Our target is a stress-response A/B barrel domain-containing protein from Subtercola: MIRHVVTFTLADPSPEKRAEQALFVASQLRSLVGVVHEIIALDVVTDVNATPGNAHVALISDYEDQAALDRYQVHPDHVRVSSSIKPFFAARAAIDFEV

And here is the antibody Fv we started from: VH: EVQLQQSGPELVQPGASVKISCKTSGYSVIDPEIHWVKQSHGKSLEWIGGIDTEDGDTSYKQSFKDKATLTVDKSSSTAYMELNSLTSEDSAVYYCATGLFIYWGQGTLVTVSA VL: DILLTQSPAILSVSPGERVSFSCRASQSVKKRLHWFQQRINGSPRLLIEYAQFRISGIPSRFSGSGSGTDFTLTINSVESEDIADYYCQQSYSEPYTFGSGTKLEIK

Backbone model:
Amino acid sequence: MIRHVVTFTLADPSPEKRAEQALFVASQLRSLVGVVHEIIALDVVTDVNATPGNAHVALISDYEDQAALDRYQVHPDHVRVSSSIKPFFAARAAIDFEV
Amino acid sequence: EVQLQQSGPELVQPGASVKISCKTSGYSVIDPEIHWVKQSHGKSLEWIGGIDTEDGDTSYKQSFKDKATLTVDKSSSTAYMELNSLTSEDSAVYYCATGLFIYWGQGTLVTVSA
Amino acid sequence: DILLTQSPAILSVSPGERVSFSCRASQSVKKRLHWFQQRINGSPRLLIEYAQFRISGIPSRFSGSGSGTDFTLTINSVESEDIADYYCQQSYSEPYTFGSGTKLEIK
Repeated sequence: MIRHVVTFTLADPSPEKRAEQALFVASQLRSLVGVVHEIIALDVVTDVNATPGNAHVALISDYEDQAALDRYQVHPDHVRVSSSIKPFFAARAAIDFEV
Repeated sequence: EVQLQQSGPELVQPGASVKISCKTSGYSVIDPEIHWVKQSHGKSLEWIGGIDTEDGDTSYKQSFKDKATLTVDKSSSTAYMELNSLTSEDSAVYYCATGLFIYWGQGTLVTVSA
Repeated sequence: DILLTQSPAILSVSPGERVSFSCRASQSVKKRLHWFQQRINGSPRLLIEYAQFRISGIPSRFSGSGSGTDFTLTINSVESEDIADYYCQQSYSEPYTFGSGTKLEIK
């Protein structure tokens, strides 16, 4: 099983606007459940400490194998969601590992 | 903090019209939709329709198409709902909410009485 | 229009009890089912989105489950501040619809 972890750093300098944007980003990512069948598990979390250098949002998701993860990434609904949230990011980092 | 501030209560006569305002503050342009919801006393919530505040595009529940008109003034960040030809069945609390329904106005009581 | 049927209309429980709210859709809404709380004289408050995800700031005693047509909201240990009406709402297709609600009372 492959765990796919993605962190997002939001670009807006305002902490209040970033908090609103984090809620939107989380909601968009959560909308993939029940639509993208390759997703075995999905959670979206937001940073609680506001430590400088921390990312603001993280996606934690599980897939049966690499092929399933590849199908997820090109799924039309994932492409739509990714496009809707991408404008808010200053940075994105991802790691995939076996579990 | 995102806030939706609605206009105050309305006491109106049958056959009149009322226009309710919903001013947003602190909201980014991530999801520009504003939705309107009716709640009659002691009853459930009923979706009336929504409006895209960027282009003014609207959608309505069929039963409200001839009752409600949704508009937006982008310069003041204010959405409006006008209810026409009021009857006692239109007496309710009316809410505005953002498109994800995360943020709601405080509600506007409309009372239709002779 | 997609009909959402909530049962029971009234739940009466003692503090600290586990309570479950039922919502059934007339057709599949997949995971596009959301739960709201409304306290007396208050506006609706989104608790759970997409069947299972708690909104930021909602206490961990709230959880949601279900898919398709059958959905459950659970409070694992009811507190007095949870006295409210609870509504499910679907966003699968327009018109968006709400359930008739379940009133939570404390004995």

The site lay mainly along a target helix, from Glu20 through Phe24 to Ser31, and spread onto a loop at Val33 and a strand at Leu42. I'll mark heavy- and light-chain residues with H: and L:, so anything without a prefix belongs to the target. Numbering is sequential along each chain. Every structure here was predicted, and every verdict on binding was computed from those models, not measured.

At the outset, H:Tyr27 and H:Ser28 met Glu20, H:Ile30 nestled against Phe24 and its neighbours, and H:Leu100 lay on Phe24 and Ser27. Further along, L:Glu49, L:Tyr50 and L:Phe53 gathered around Arg30. Each candidate was made from the best design so far, which I'll call the reference, and compared with it.

The first candidate changed H:Gly26 to Asn, H:Asp31 to Tyr, H:Ile102 to Phe and L:Phe53 to Leu. It ranked far worse. The heavy-chain positions had touched the target lightly at most, whereas L:Phe53, in CDR-L2, had covered Arg30, Val33 and Leu42. No reliable binding arrangement emerged, so we can't separate the loss of that ring from the added bulk elsewhere.

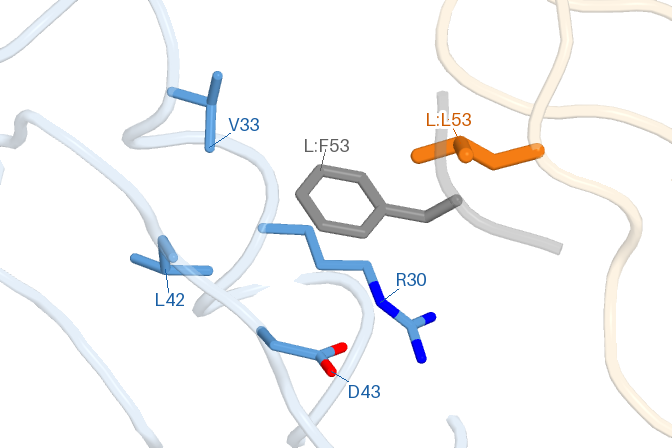
Here is L:Phe53 to Leu, with the old side chain gray, the new one orange, and the target's Arg30, Val33, Leu42 and Asp43 blue. Only one of the repeated predictions is pictured each time, with dashes for its possible hydrogen bonds; a bond that most other predictions lack is treated as absent in the text.

Next came L:Arg32 to Asn, in CDR-L1, and the modelled interaction got much weaker. The arginine had sat near Arg80, so you might have expected removing a like charge to help. Yet the model could no longer place the antibody with confidence, and the contacts don't explain why.

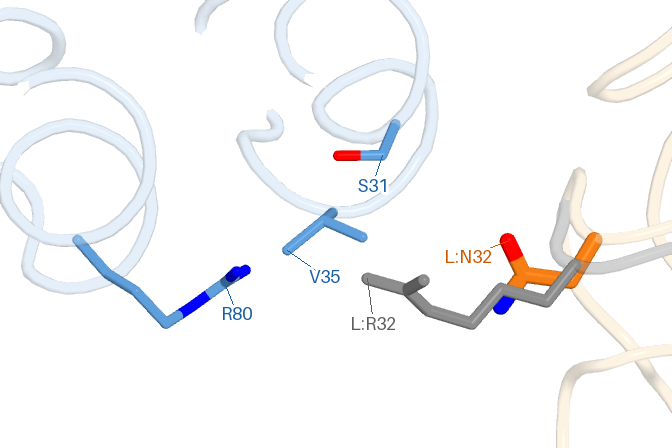
L:Arg32 to Asn is shown beside Ser31, Val35 and Arg80.

Changing the framework residue L:Glu49 to Asn had a strongly negative predicted effect. The glutamate had formed a salt bridge with Arg30 and a hydrogen bond to Ser27. Asparagine is shorter and neutral, so it probably couldn't replace that pairing, and the antibody's position became uncertain.

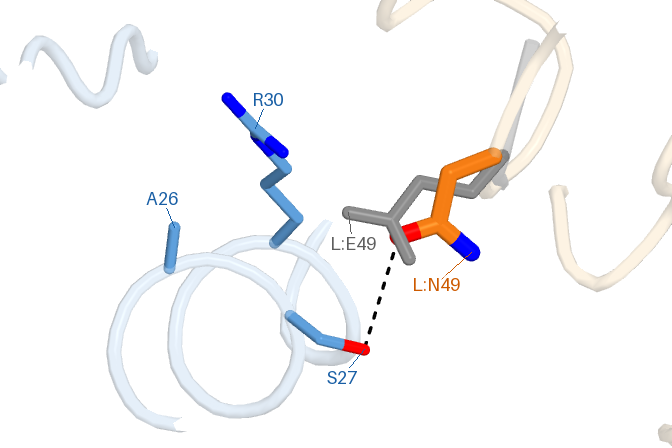
L:Glu49 to Asn appears with Ala26, Ser27 and Arg30.

What about H:Leu100 to Phe, in CDR-H3? That came out far behind in the prediction. Leucine had rested against Phe24 and Ser27, and with phenylalanine there was no trustworthy complex to inspect. Both are hydrophobic, which suggests that the trouble was the shape of a broad, rigid ring.

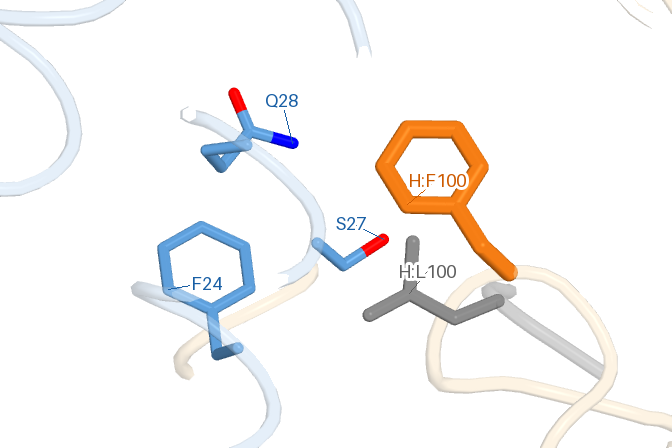
This view shows H:Leu100 to Phe with Phe24, Ser27 and Gln28.

With L:Phe53 changed to Asp, the antibody was much less likely to bind, by the model. The ring had lain across Arg30, Val33 and Leu42, while aspartate yielded no convincing placement. An acid might seem a natural partner for Arg30, but it presumably offered little to the greasy valine and leucine.

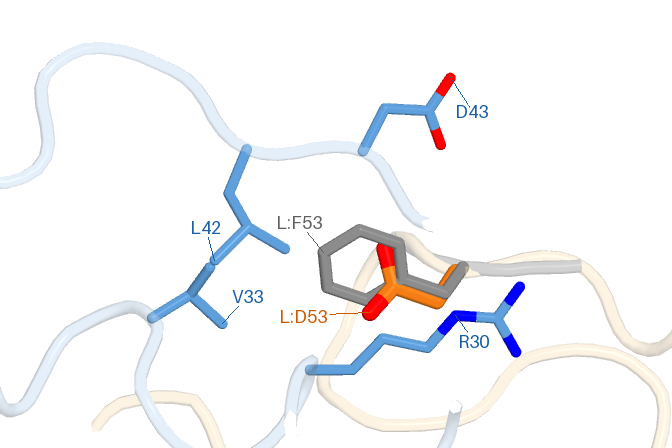
L:Phe53 to Asp is laid onto the reference pose, near Arg30, Val33, Leu42 and Asp43.

Another candidate combined H:Ile30 to Val, H:Leu100 to Arg, H:Tyr103 to Ser and L:Arg32 to Tyr, and it ranked far worse. This altered both H:Ile30 and H:Leu100 where they met Phe24, along with a tyrosine that had grazed Glu20 and Leu23 and the arginine near Arg80. The resulting complex was too uncertain to read, and no single change can take the blame.

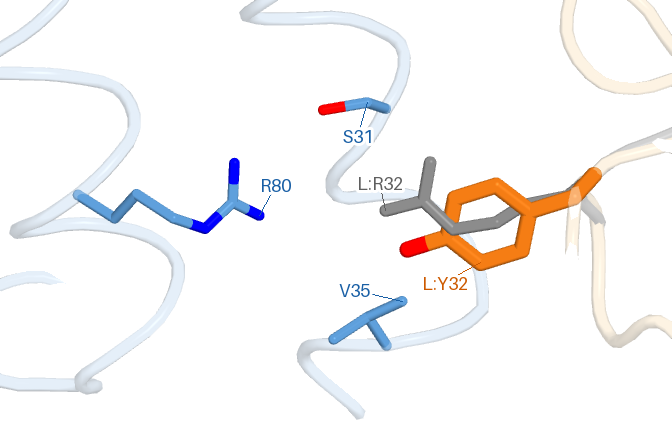
L:Arg32 to Tyr is superimposed on the reference pose, with Ser31, Val35 and Arg80.

Then came H:Ile30 to Val, H:Leu100 to Phe, L:Tyr50 to Phe and L:Ser56 to Gly. The predicted effect was negative. H:Val30 kept Phe24 and Phe88 but no longer reached Glu20 or Gln21, and L:Gly56 lost a faint touch on Leu23. Both new phenylalanines kept their predecessors' partners. Notice that H:Phe100 had fared worse alone than in this company, so the effects didn't simply add up.

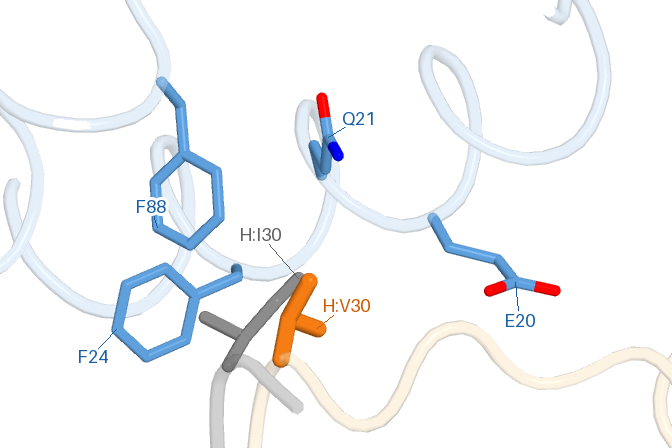
H:Ile30 to Val is drawn among Glu20, Gln21, Phe24 and Phe88.

A candidate carrying H:Tyr27 to Phe, H:Leu100 to Pro, L:Lys31 to Met and L:Tyr50 to Phe fell far behind in the prediction. On the light chain, L:Met31 still met Val33, and L:Phe50 still met Arg30 and Ser31. But H:Phe27 let go of Glu20, and H:Pro100 of Phe24 and Ser27. Those heavy-chain losses are plausible causes, though neither was tested alone.

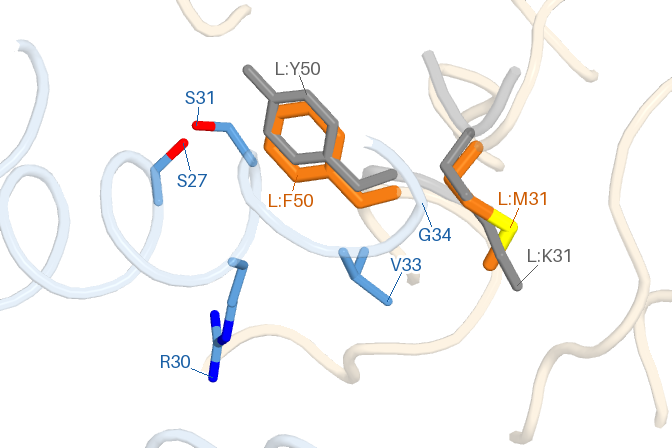
L:Tyr50 to Phe and L:Lys31 to Met appear with Ser27, Arg30, Ser31, Val33 and Gly34.

The next combination was H:Ser28 to Thr, H:Gly99 to Leu, L:Arg32 to His and L:Phe53 to Tyr. The modelled interaction got stronger. In CDR-H3, where glycine had made no lasting contact, H:Leu99 now lay against the hydrophobic Leu23 and Phe24. L:His32 exchanged the like-charge encounter with Arg80 for a hydrogen bond to the Ser31 backbone and contact with Val35. L:Tyr53 preserved the ring's packing and added a hydrogen bond to the Leu42 backbone.

There was a trade in CDR-H1: H:Thr28 gave up serine's hydrogen bonds to Glu20 and only brushed Lys17, while H:Gly26 gained a backbone hydrogen bond to Lys17. We can't credit any one change, but all four were carried into the new reference.

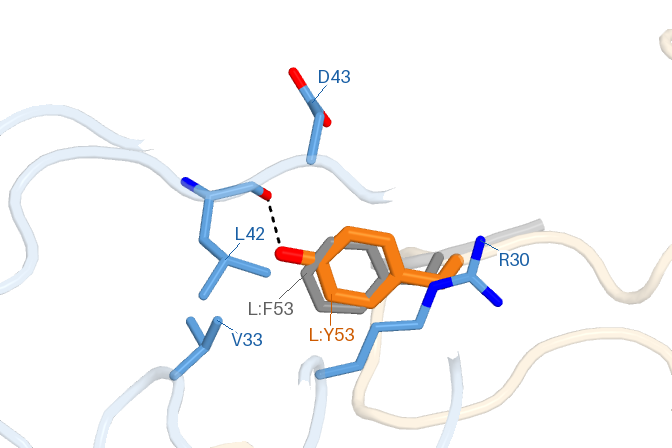
L:Phe53 to Tyr is shown against Arg30, Val33, Leu42 and Asp43.

On that background, L:Lys31 to Ile, in CDR-L1, ranked far worse. Lysine had leaned on Val33, and isoleucine might look a good match for a valine, but the model found no dependable arrangement. Perhaps a side chain that branches so near the backbone didn't fit this loop.

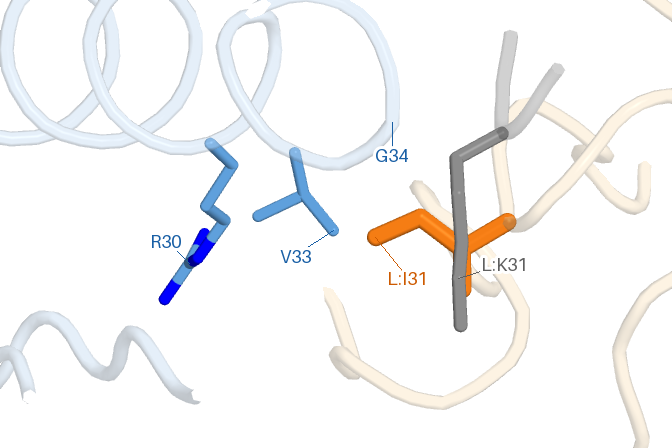
Here L:Lys31 to Ile appears with Arg30, Val33 and Gly34.

When H:Ile30 went to Phe, in CDR-H1, the modelled interaction weakened. The ring kept the same partners, Glu20, Gln21, Phe24 and Phe88. Elsewhere, H:Val2 gained packing and a backbone hydrogen bond with Glu20, but H:Gly26 lost Lys17 and H:Leu100 lost Phe24. The extra bulk may have nudged the neighbouring loops out of place.

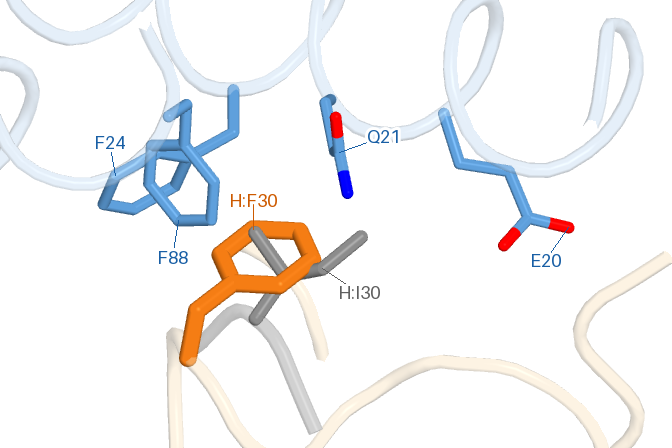
H:Ile30 to Phe is pictured with Glu20, Gln21, Phe24 and Phe88.

Changing L:Glu49 to Met made binding much less likely, by the model. Methionine has the length that asparagine lacked, yet it too left the complex unresolved. Together, these results suggest that what mattered was the carboxylate, which paired with Arg30 and hydrogen-bonded to Ser27.

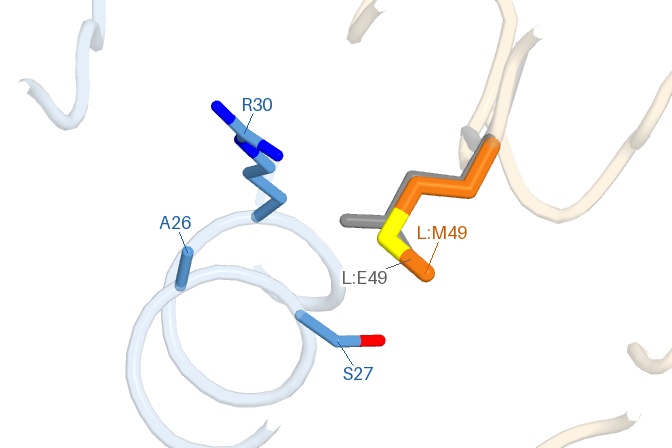
L:Glu49 to Met is overlaid on the reference pose, beside Ala26, Ser27 and Arg30.

For H:Leu100 to Tyr, the predicted effect was strongly negative. Tyrosine kept leucine's contact with Phe24 and added packing and a hydrogen bond to Gln28, while H:Val2 picked up Glu20. Those gains don't account for the result, although it echoed the earlier phenylalanine and hinted again that a ring was a poor fit here.

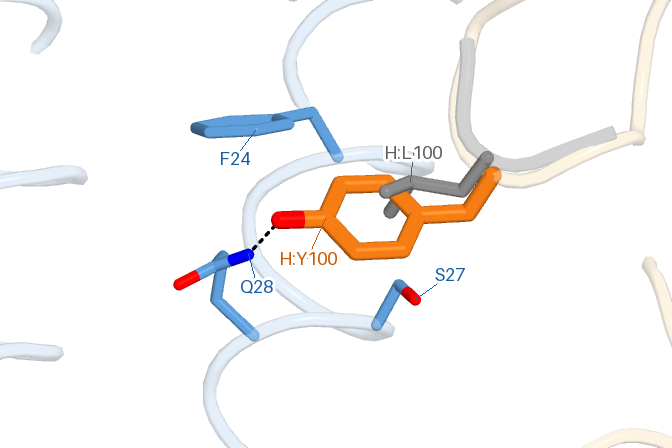
You see H:Leu100 to Tyr with Phe24, Ser27 and Gln28.

Then L:Lys31 went to Ala, and the candidate came out ahead in the prediction, becoming the reference. Alanine only skimmed Val33, where lysine had pressed against it, so extra contact wasn't the explanation. Given the isoleucine result, I'd infer that this position benefited from taking up little room.

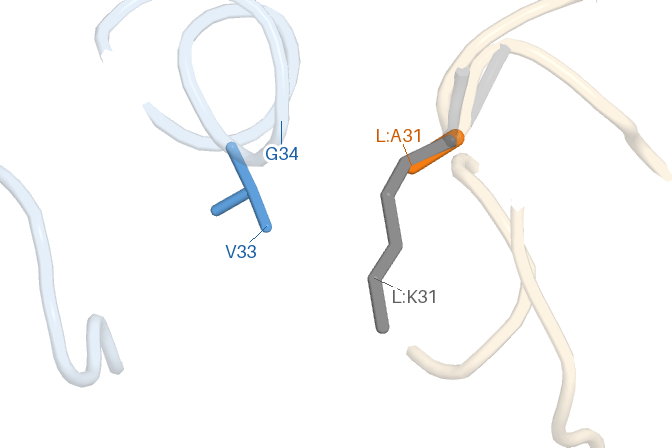
L:Lys31 to Ala is drawn next to Val33 and Gly34.

With L:His32 changed to Trp, the modelled interaction got far weaker. Histidine had bonded to the Ser31 backbone while resting on Val35. Tryptophan can also donate a hydrogen bond, but its double ring may have been too large, and the model settled on no clear placement.

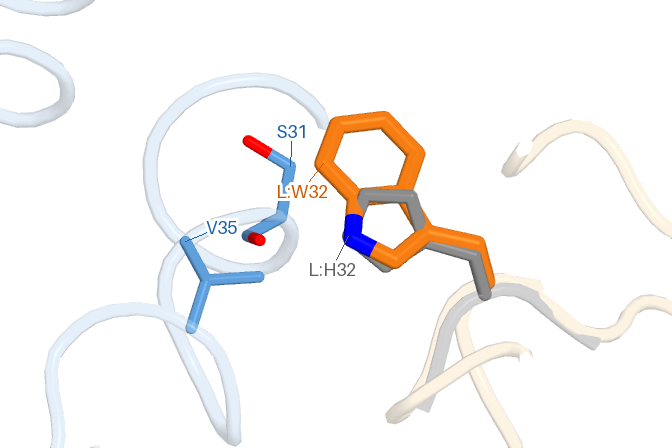
L:His32 to Trp is placed on the reference pose, with Ser31 and Val35.

Next, H:Leu100 to Lys ranked better and was carried forward. Leucine had by now been resting on Phe24 alone. Lysine lay along Phe24 and Ser27 and hydrogen-bonded to Gln28, while H:Val2 gained contact with Glu20. Remember that the tyrosine candidate had also made those Gln28 and Glu20 contacts, so they can't be the whole story. The difference was probably lysine's slim, flexible chain, which could deliver a polar tip without a ring's bulk.

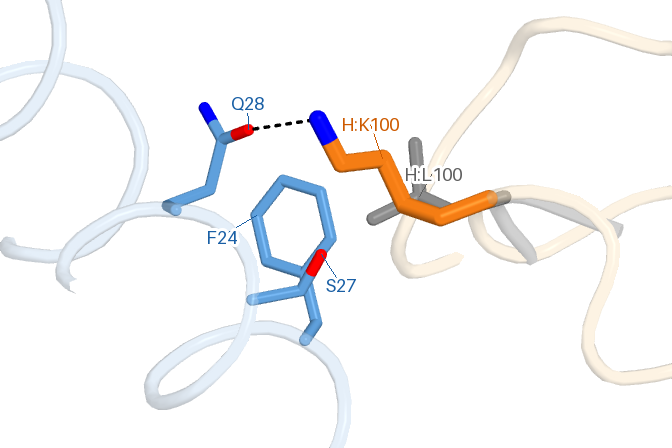
H:Leu100 to Lys appears alongside Phe24, Ser27 and Gln28.

Changing L:Tyr53 to Arg put the candidate far behind in the prediction. Tyrosine had covered Arg30, Val33 and Leu42 and bonded to the Leu42 backbone, whereas arginine gave no credible complex. Repulsion from Arg30 may have contributed, but since aspartate had also fared badly, losing the ring is the simpler explanation.

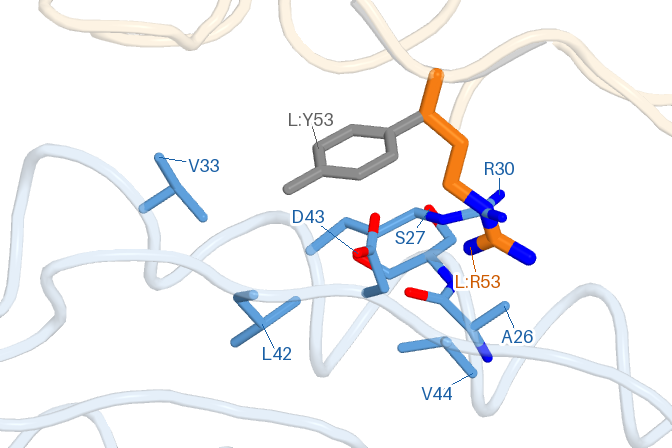
L:Tyr53 to Arg is laid onto the reference pose, among Ala26, Ser27, Arg30, Val33, Leu42, Asp43 and Val44.

And H:Ile30 to Asn? By the model, that was far less likely to bind. Isoleucine's packing against Glu20, Gln21, Phe24 and Phe88 dwindled to a glancing touch on Phe88, and H:Gly26 lost its bond to Lys17. A small polar amide was presumably a poor partner for those aromatic rings.

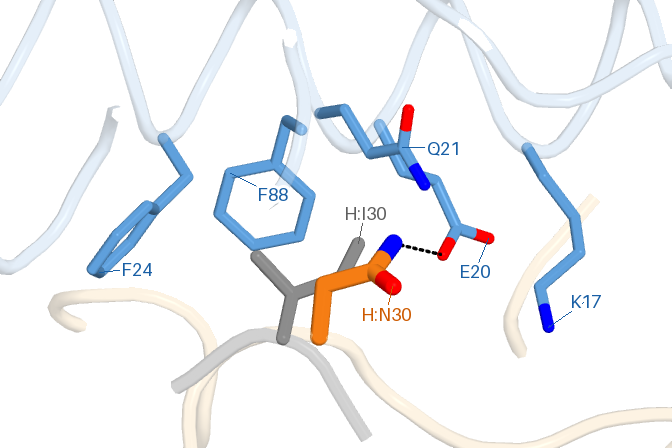
H:Ile30 to Asn is shown with Lys17, Glu20, Gln21, Phe24 and Phe88.

So the best design overall was the candidate that introduced H:Lys100: VH: EVQLQQSGPELVQPGASVKISCKTSGYTVIDPEIHWVKQSHGKSLEWIGGIDTEDGDTSYKQSFKDKATLTVDKSSSTAYMELNSLTSEDSAVYYCATLKFIYWGQGTLVTVSA VL: DILLTQSPAILSVSPGERVSFSCRASQSVKAHLHWFQQRINGSPRLLIEYAQYRISGIPSRFSGSGSGTDFTLTINSVESEDIADYYCQQSYSEPYTFGSGTKLEIK

It carried H:Ser28 to Thr, H:Gly99 to Leu, H:Leu100 to Lys, L:Lys31 to Ala, L:Arg32 to His and L:Phe53 to Tyr. It ranked far better than the start, and its interface was predicted with confidence.

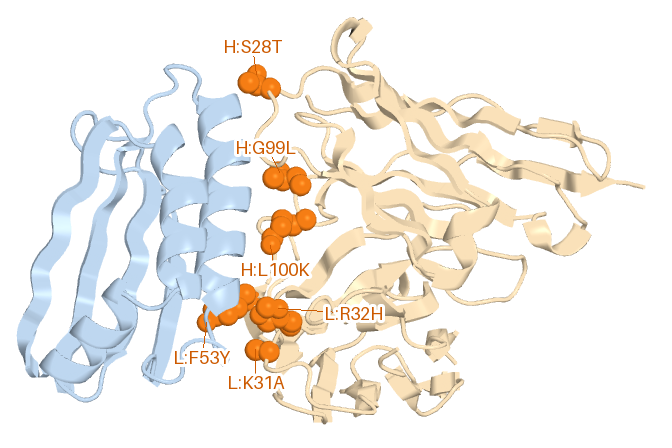
The whole final complex has the target in pale blue, the binder in pale orange, and side chains that differ from the start as orange spheres.

What, then, did the predictions favor against this target? On the heavy chain, they favored aliphatic packing around Phe24. H:Ile30 was preferred to a ring or an amide, and H:Leu99 joined H:Ile102 on Leu23. Beside them, H:Lys100 supplied a flexible stem with a polar end that reached Gln28.

On the light chain, they favored an acid, L:Glu49, facing Arg30 and Ser27, with the rings of L:Tyr50 and L:Tyr53 around that same arginine. By the target's loop, they favored a small L:Ala31 and a compact hydrogen-bonding ring in L:His32. Bear in mind that H:Leu99, L:His32 and L:Tyr53 arrived together, so their separate shares of the gain remained unknown.

The things to avoid, by these predictions, were an aromatic ring in place of H:Lys100, a neutral replacement for L:Glu49, a charged one for L:Tyr53, isoleucine in place of L:Ala31, and asparagine or tryptophan in place of L:His32. On this surface, a side chain's shape seemed to matter as much as the contacts it added.